The target is a TF-B3 domain-containing protein from Prunus armeniaca, or possibly one domain of it: MAEIPQYMLTRLSDLKIEPQQIVHNVAEITFSQNDMTTDNLHLQQQLGDNLCGIPTNKTRKVFFMGPNSLQTGEMYLMSVGNHGHVLTRGWNQIVSQEMFRAGEIVHMSAFRDRFDILWILMHYKYKMHL

The starting design is a 79-residue minibinder: MTEEERRREAREDFEDAKMIFDYLEDLFEHSPGNPEIARRFREVADEFREMMEEFLRENPDHEEGHELFAKFLRLKAAA

Folding the sequences together gives this model.
Amino acid sequence: MAEIPQYMLTRLSDLKIEPQQIVHNVAEITFSQNDMTTDNLHLQQQLGDNLCGIPTNKTRKVFFMGPNSLQTGEMYLMSVGNHGHVLTRGWNQIVSQEMFRAGEIVHMSAFRDRFDILWILMHYKYKMHL
Amino acid sequence: MTEEERRREAREDFEDAKMIFDYLEDLFEHSPGNPEIARRFREVADEFREMMEEFLRENPDHEEGHELFAKFLRLKAAA
Repeated sequence: MAEIPQYMLTRLSDLKIEPQQIVHNVAEITFSQNDMTTDNLHLQQQLGDNLCGIPTNKTRKVFFMGPNSLQTGEMYLMSVGNHGHVLTRGWNQIVSQEMFRAGEIVHMSAFRDRFDILWILMHYKYKMHL
Repeated sequence: MTEEERRREAREDFEDAKMIFDYLEDLFEHSPGNPEIARRFREVADEFREMMEEFLRENPDHEEGHELFAKFLRLKAAA
């Protein structure tokens, strides 16, 4: 089965977002304190390379869907030389909207939609049931 | 390549540069007391300098580009 939770697949379908190719589990991220206070999330270069190989020193608009909000988001993904990838210009708003906190662990998946726009999905490894 | 295509490419390159500079500013703001962030600032700054030198070599009359590079040099000097 896909690693993307069923509730996200349902939300994508409800929004009529049609993935062309899904790249599952491209990164596992443990949020630091700094990640929660800046407008930048630095991805290790090896993890970021699975996001469709953005040319060095280029940026790309991305859409976002997270685990805690029905609201989607927008950011930019940038590549800086050989120093990895950064999610920026919208990360602060995503942190607020999803109420992310330092120490949380998310899995990141990615896909391109039918307009060739990159989507970033962040989700928990498994849903907590109560 | 047409003149319109060259202007578009320069605009896109400059937008990318502005975004990377914003990241540099953020790294600078969070560098005090954090050796890892300070190191990352220096690494990204070296890359940014090379990128902007090339951009301005290809676009010598780009006023905003020169302004951004001057701003970068001041930021680097403050670090």

The binder lays its first two helices against target strands bearing Asn40, His42, Tyr76, Met78, Val80, His83, Val86 and Thr88. Nearby are the target's helical Asn34 and loop residues Thr38, Lys58, Thr59 and Arg89. All structures and binding effects described here are inferred by computation, not observed. Each variant is made from, and compared with, the best design so far, called the baseline.

The first variant has arginine in place of Glu43, a second-helix residue resting against the target's His83. Predicted binding is on par with that of the baseline, which is retained. Arginine keeps the contact, suggesting that charge matters little here.

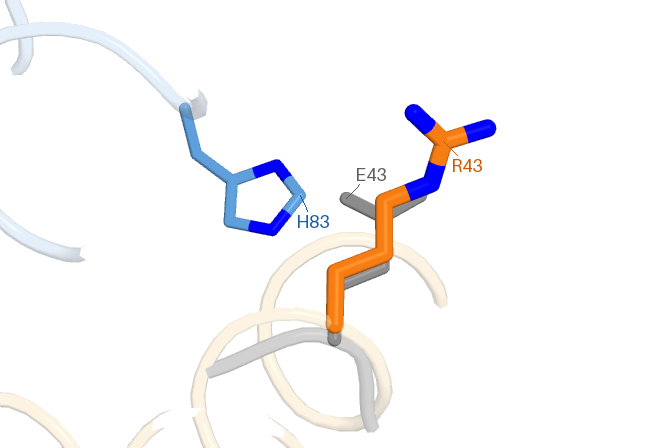
Arginine in place of Glu43 beside target His83, with the old side chain gray, the new one orange and target residues blue. The close-ups each come from a single predicted structure, whose polar contacts are dashed; a bond that most other predictions lack is treated as absent in the text.

Glutamate in place of Asp13 lengthens a first-helix side chain that forms a salt bridge with the target's Lys58. This presumably leaves the binder about level with the baseline, and aspartate stays. Glutamate only grazes Lys58, so the bridge appears dispensable.

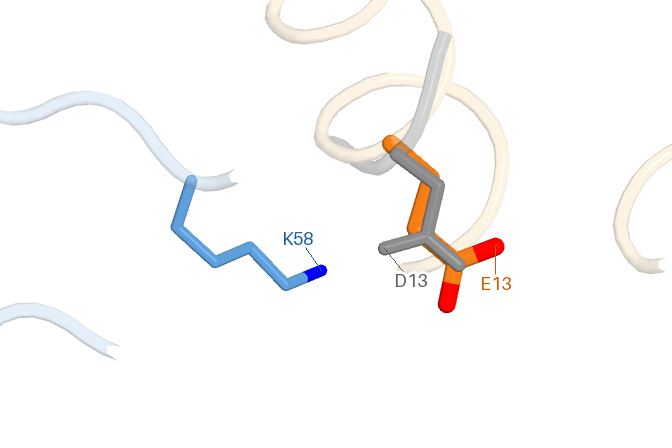
Glutamate in place of Asp13, with target Lys58.

Further along that helix, Asp26 touches the target's Thr38 and hydrogen-bonds to its Asn40. Leucine in place of Asp26 is expected to lower affinity and is discarded. Leucine hardly reaches either residue, and its nonpolar side chain cannot replace the hydrogen bond.

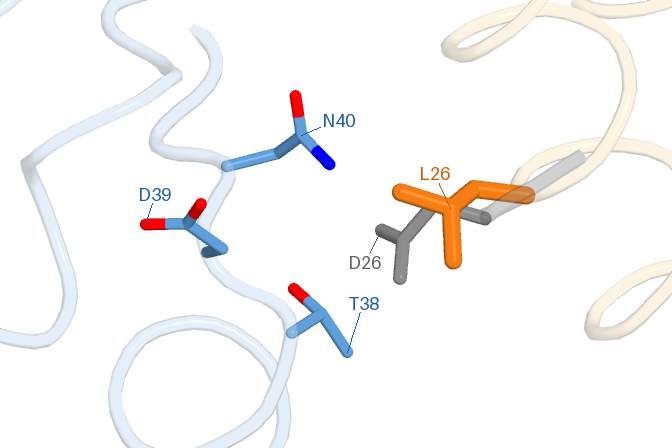
Leucine in place of Asp26, with target Thr38, Asp39 and Asn40.

Tyrosine in place of Asp26 brings an aromatic ring to the same spot. Modelled binding is far worse than that of the baseline. The binder can no longer be placed reliably, perhaps because the ring is too large for this polar edge.

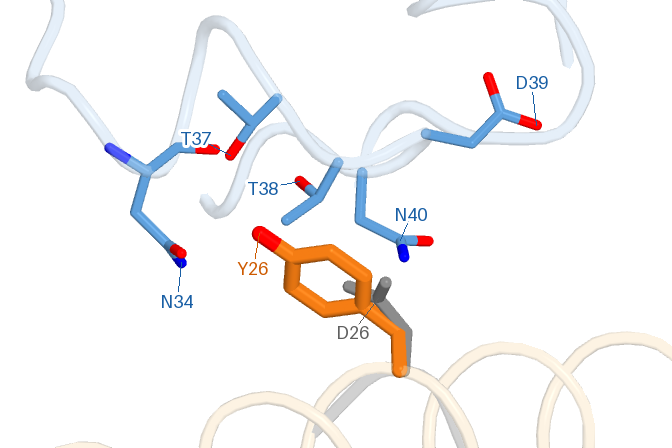
Tyrosine in place of Asp26, overlaid on the earlier pose, with target Asn34, Thr37, Thr38, Asp39 and Asn40.

Asparagine in place of Asp26 presents Thr38 and Asn40 with a neutral group of similar size. It presumably makes the binder superior, and this variant becomes the baseline. Asparagine keeps the bond to Asn40 and adds one to the Thr38 backbone, probably because an amide can donate hydrogen bonds as well as accept them. Elsewhere, binder Tyr23 gains a hydrogen bond to target His42, while binder Glu47 loses touch with target Val80.

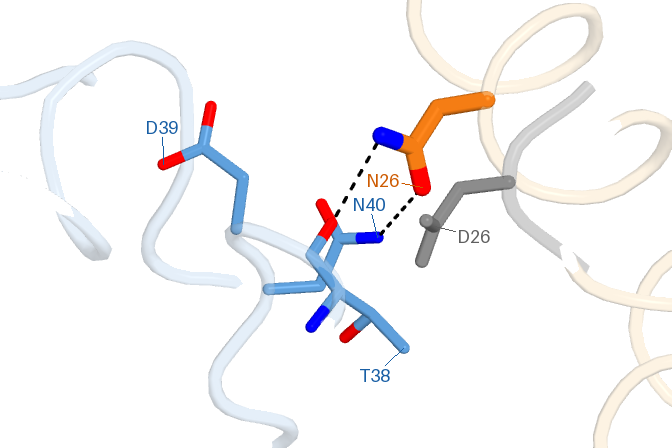
Asparagine in place of Asp26, with target Thr38, Asp39 and Asn40.

The binder's Asn34, in a loop, hydrogen-bonds to the target residue that is also Asn34. Tyrosine in place of the binder's Asn34 is expected to lower affinity sharply and is dropped. The ring merely brushes the target asparagine, although binder Val44 gains contact with target His83. Added bulk and the lost bond may both contribute.

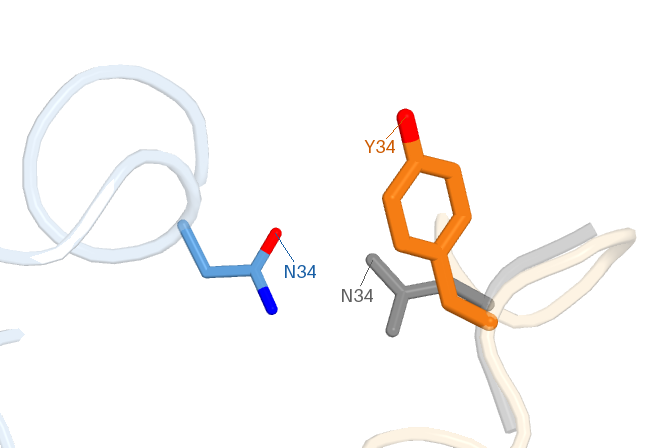
Tyrosine in place of binder Asn34, with target Asn34.

Histidine in place of Glu47 changes a second-helix residue that now lies against the target's Gly81 and His83. Predicted binding is better than that of the baseline, and the substitution is carried forward. Histidine settles against target Val80 instead, where a largely uncharged ring plausibly suits the nonpolar surface better than a carboxylate.

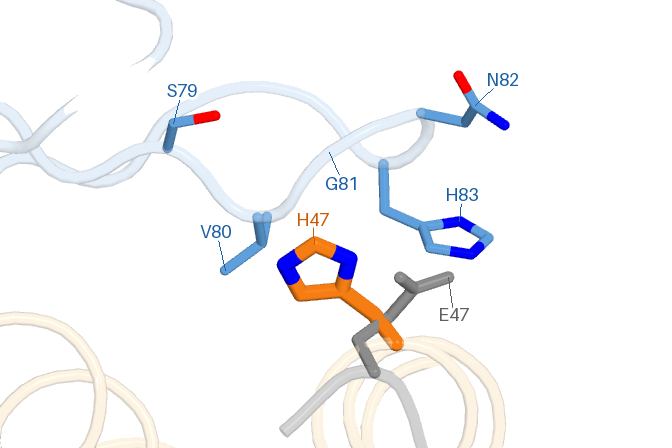
Histidine in place of Glu47, with target Ser79, Val80, Gly81, Asn82 and His83.

Next comes arginine in place of binder Asn34, which in the current baseline makes only marginal contact with target Asn34. The variant is presumably inferior and is set aside. Arginine does hydrogen-bond to that residue, so the contacts do not explain the result. Taken with tyrosine, it suggests that the loop prefers a small side chain.

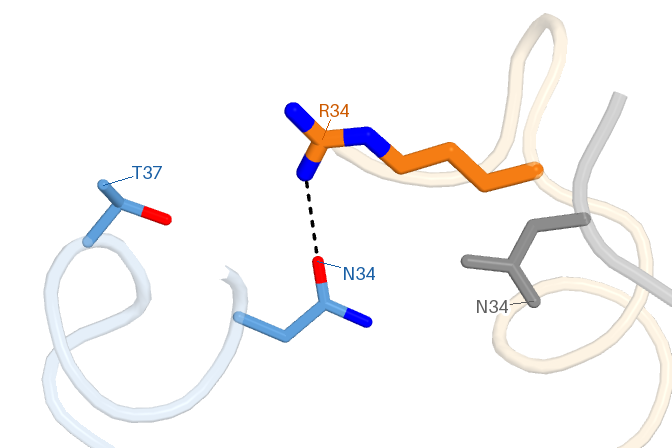
Arginine in place of binder Asn34, with target Asn34 and Thr37.

Tyr23, in the first helix, covers the target's Asn40, His42, Met78 and Val86 and hydrogen-bonds to His42. Tryptophan in place of Tyr23 is expected to reduce affinity greatly, so tyrosine stays. The larger ring keeps these neighbors and reaches Val80, but the hydrogen bond disappears. Extra surface apparently cannot make up for tyrosine's shape and hydroxyl.

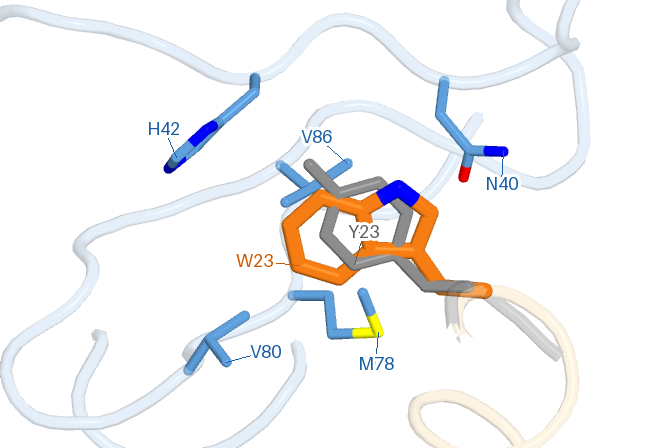
Tryptophan in place of Tyr23, with target Asn40, His42, Met78, Val80 and Val86.

Methionine in place of Tyr23 offers the same patch a flexible nonpolar chain. Computed binding is worse than that of the baseline, which stands. Methionine retains Asn40, Met78 and Val86 but loses His42 entirely, while binder His47 picks up target Gly81. Hydrophobic packing alone seems insufficient here.

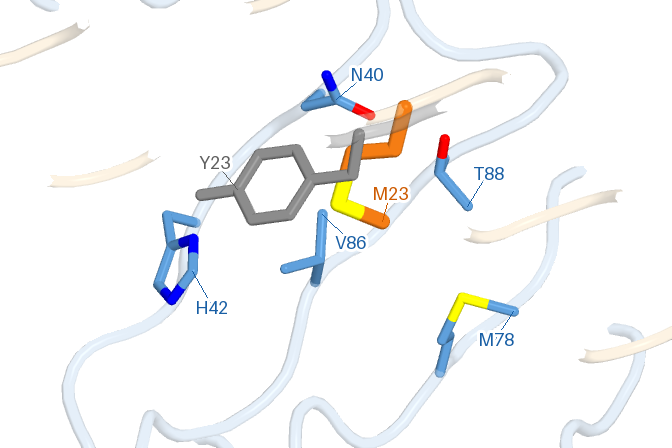
Methionine in place of Tyr23, with target Asn40, His42, Met78, Val86 and Thr88.

Proline in place of Asp22 alters the first-helix residue that forms a salt bridge with the target's Arg89. It presumably makes the binder inferior and is not kept. Proline scarcely meets Arg89 and, lacking a backbone amide hydrogen, may also distort the helix. This variant cannot separate the two costs.

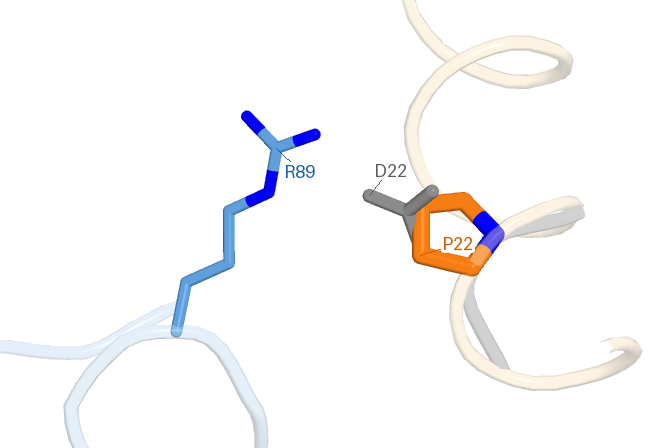
Proline in place of Asp22, with target Arg89.

One turn earlier, Met19 nestles among the target's Thr59, Tyr76, Met78, Thr88 and Arg89. Glutamine in place of Met19 is expected to weaken binding severely and is rejected. It hydrogen-bonds to Thr59 and Arg89 but gives up the other neighbors. Binder Asp22 also loses its salt bridge, though binder Asp16 gains contact with target Lys58. The new polar bonds probably cannot repay the lost nonpolar packing.

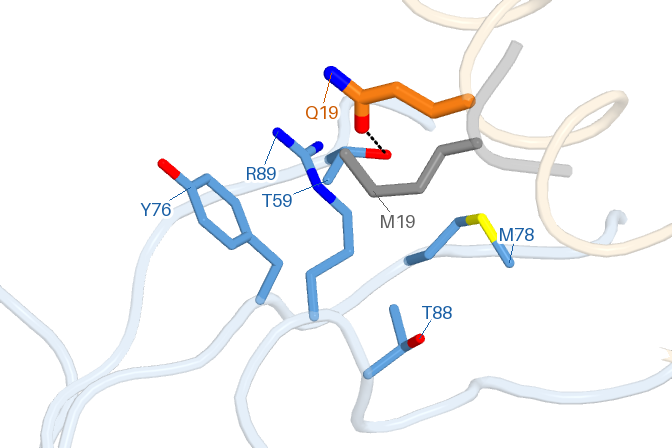
Glutamine in place of Met19, with target Thr59, Tyr76, Met78, Thr88 and Arg89.

Glutamine in place of Tyr23 puts an amide where the ring meets Asn40, His42, Met78 and Val86. Predicted binding is worse, and the baseline is unchanged. The binder adopts a different pose, with glutamine hydrogen-bonded to target Asn68 and the Pro67 backbone and lying against target Tyr124. The shift suggests that tyrosine helps hold the original arrangement.

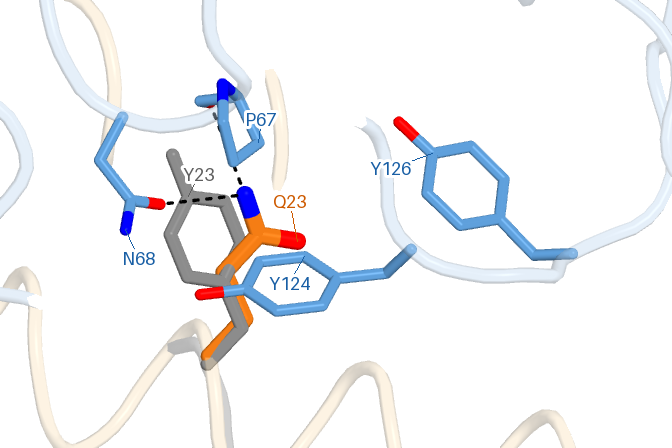
Glutamine in place of Tyr23, the old binder overlaid on the new pose, with target Pro67, Asn68, Tyr124 and Tyr126.

Glu43 now both touches the target's His83 and makes a backbone hydrogen bond with it. Tyrosine in place of Glu43 presumably yields an inferior binder and is abandoned. The contact survives without the bond, and new contacts from binder Asp16 to target Thr59 and binder His47 to target Gly81 do not compensate. Since arginine was tolerated earlier, the position may prefer a flexible polar chain to a rigid ring.

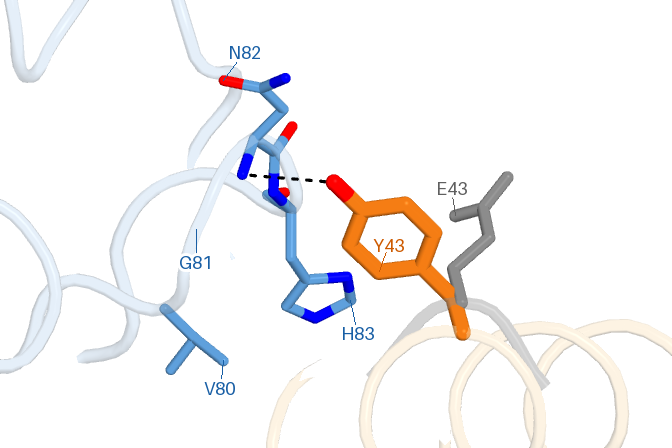
Tyrosine in place of Glu43, with target Val80, Gly81, Asn82 and His83.

Histidine in place of Asn26 changes a residue that, in the present baseline model, simply leans on the target's Thr38. Affinity is expected to fall steeply, so asparagine remains. Histidine touches Thr38 too, leaving the contacts uninformative, but the leucine and tyrosine variants also point to a need for a compact polar group.

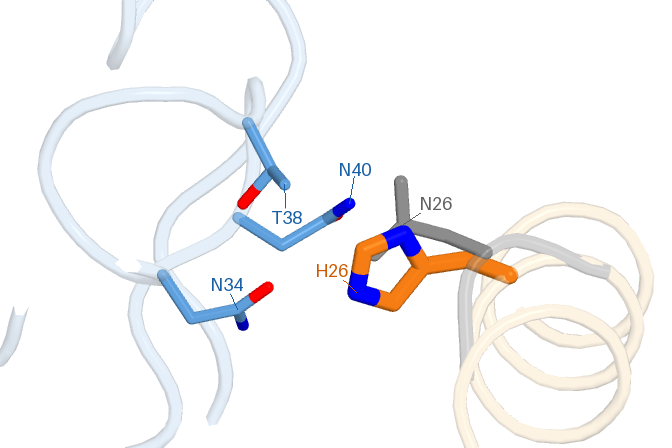
Histidine in place of Asn26, with target Asn34, Thr38 and Asn40.

Methionine in place of Ile20 alters a first-helix residue now in contact with the target's Met78 and Val80. Modelled binding is better, and this variant becomes the baseline. Methionine keeps only Met78, while binder Asp16 gains packing against target Thr59. The contacts offer no clear explanation, though an unbranched chain may let the helix seat more comfortably.

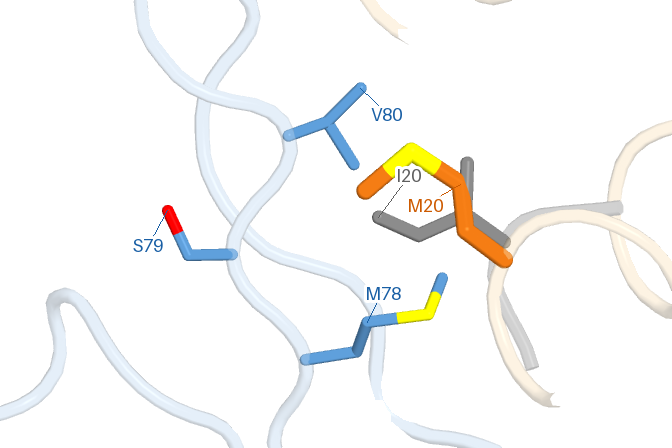
Methionine in place of Ile20, with target Met78, Ser79 and Val80.

Glutamate in place of Arg40 reverses the charge of a second-helix residue lying against the target's His42. This presumably makes the binder far inferior, and arginine is retained. Glutamate keeps the contact and hydrogen-bonds to His42, while binder Tyr23 loses its own bond to that histidine. The two may compete for one partner.

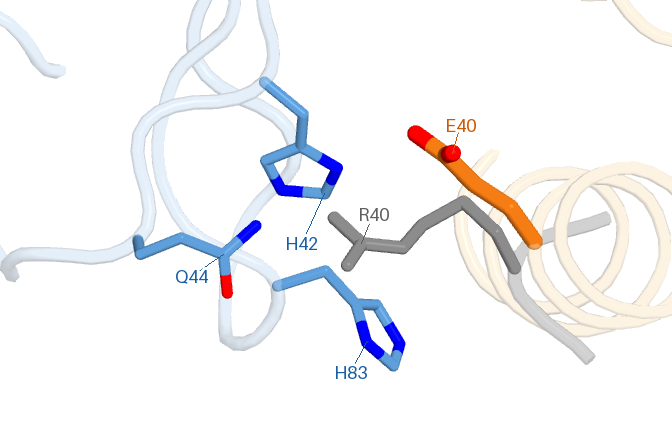
Glutamate in place of Arg40, with target His42, Gln44 and His83.

The best design overall therefore carries methionine in place of Ile20, asparagine in place of Asp26 and histidine in place of Glu47. It is predicted to bind far better than the starting design, with a confidently modelled interface. Its sequence is: MTEEERRREAREDFEDAKMMFDYLENLFEHSPGNPEIARRFREVADHFREMMEEFLRENPDHEEGHELFAKFLRLKAAA

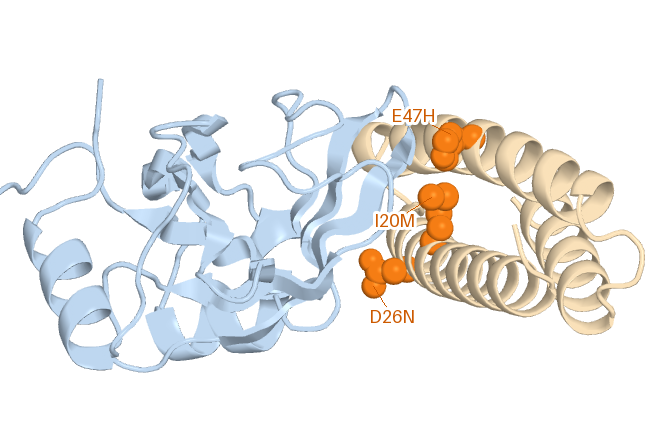
The final complex, with the target pale blue, the binder pale orange and side chains that differ from the start as orange spheres.

For this target, the predictions favor a first helix anchored by nonpolar Met19 among the target's Tyr76, Met78 and Thr88, with flexible Met20 also against Met78. Binder Tyr23 combines a ring over target Met78 and Val86 with a hydrogen bond to target His42. Around this core, they favor a small neutral amide at binder position 26 facing target Asn40, aspartate at 22 facing target Arg89, arginine at 40 beside target His42, and histidine at 47 against target Val80. Binder position 13 accepts either acidic residue, and 43 accepts glutamate or arginine.

The predictions disfavor larger side chains at binder positions 26 and 34, a polar amide at 19, every tested replacement for Tyr23, tyrosine at 43, proline within the first helix and an acid at 40. A new hydrogen bond is not enough to improve predicted binding, particularly when it comes at the expense of core packing or an existing bond.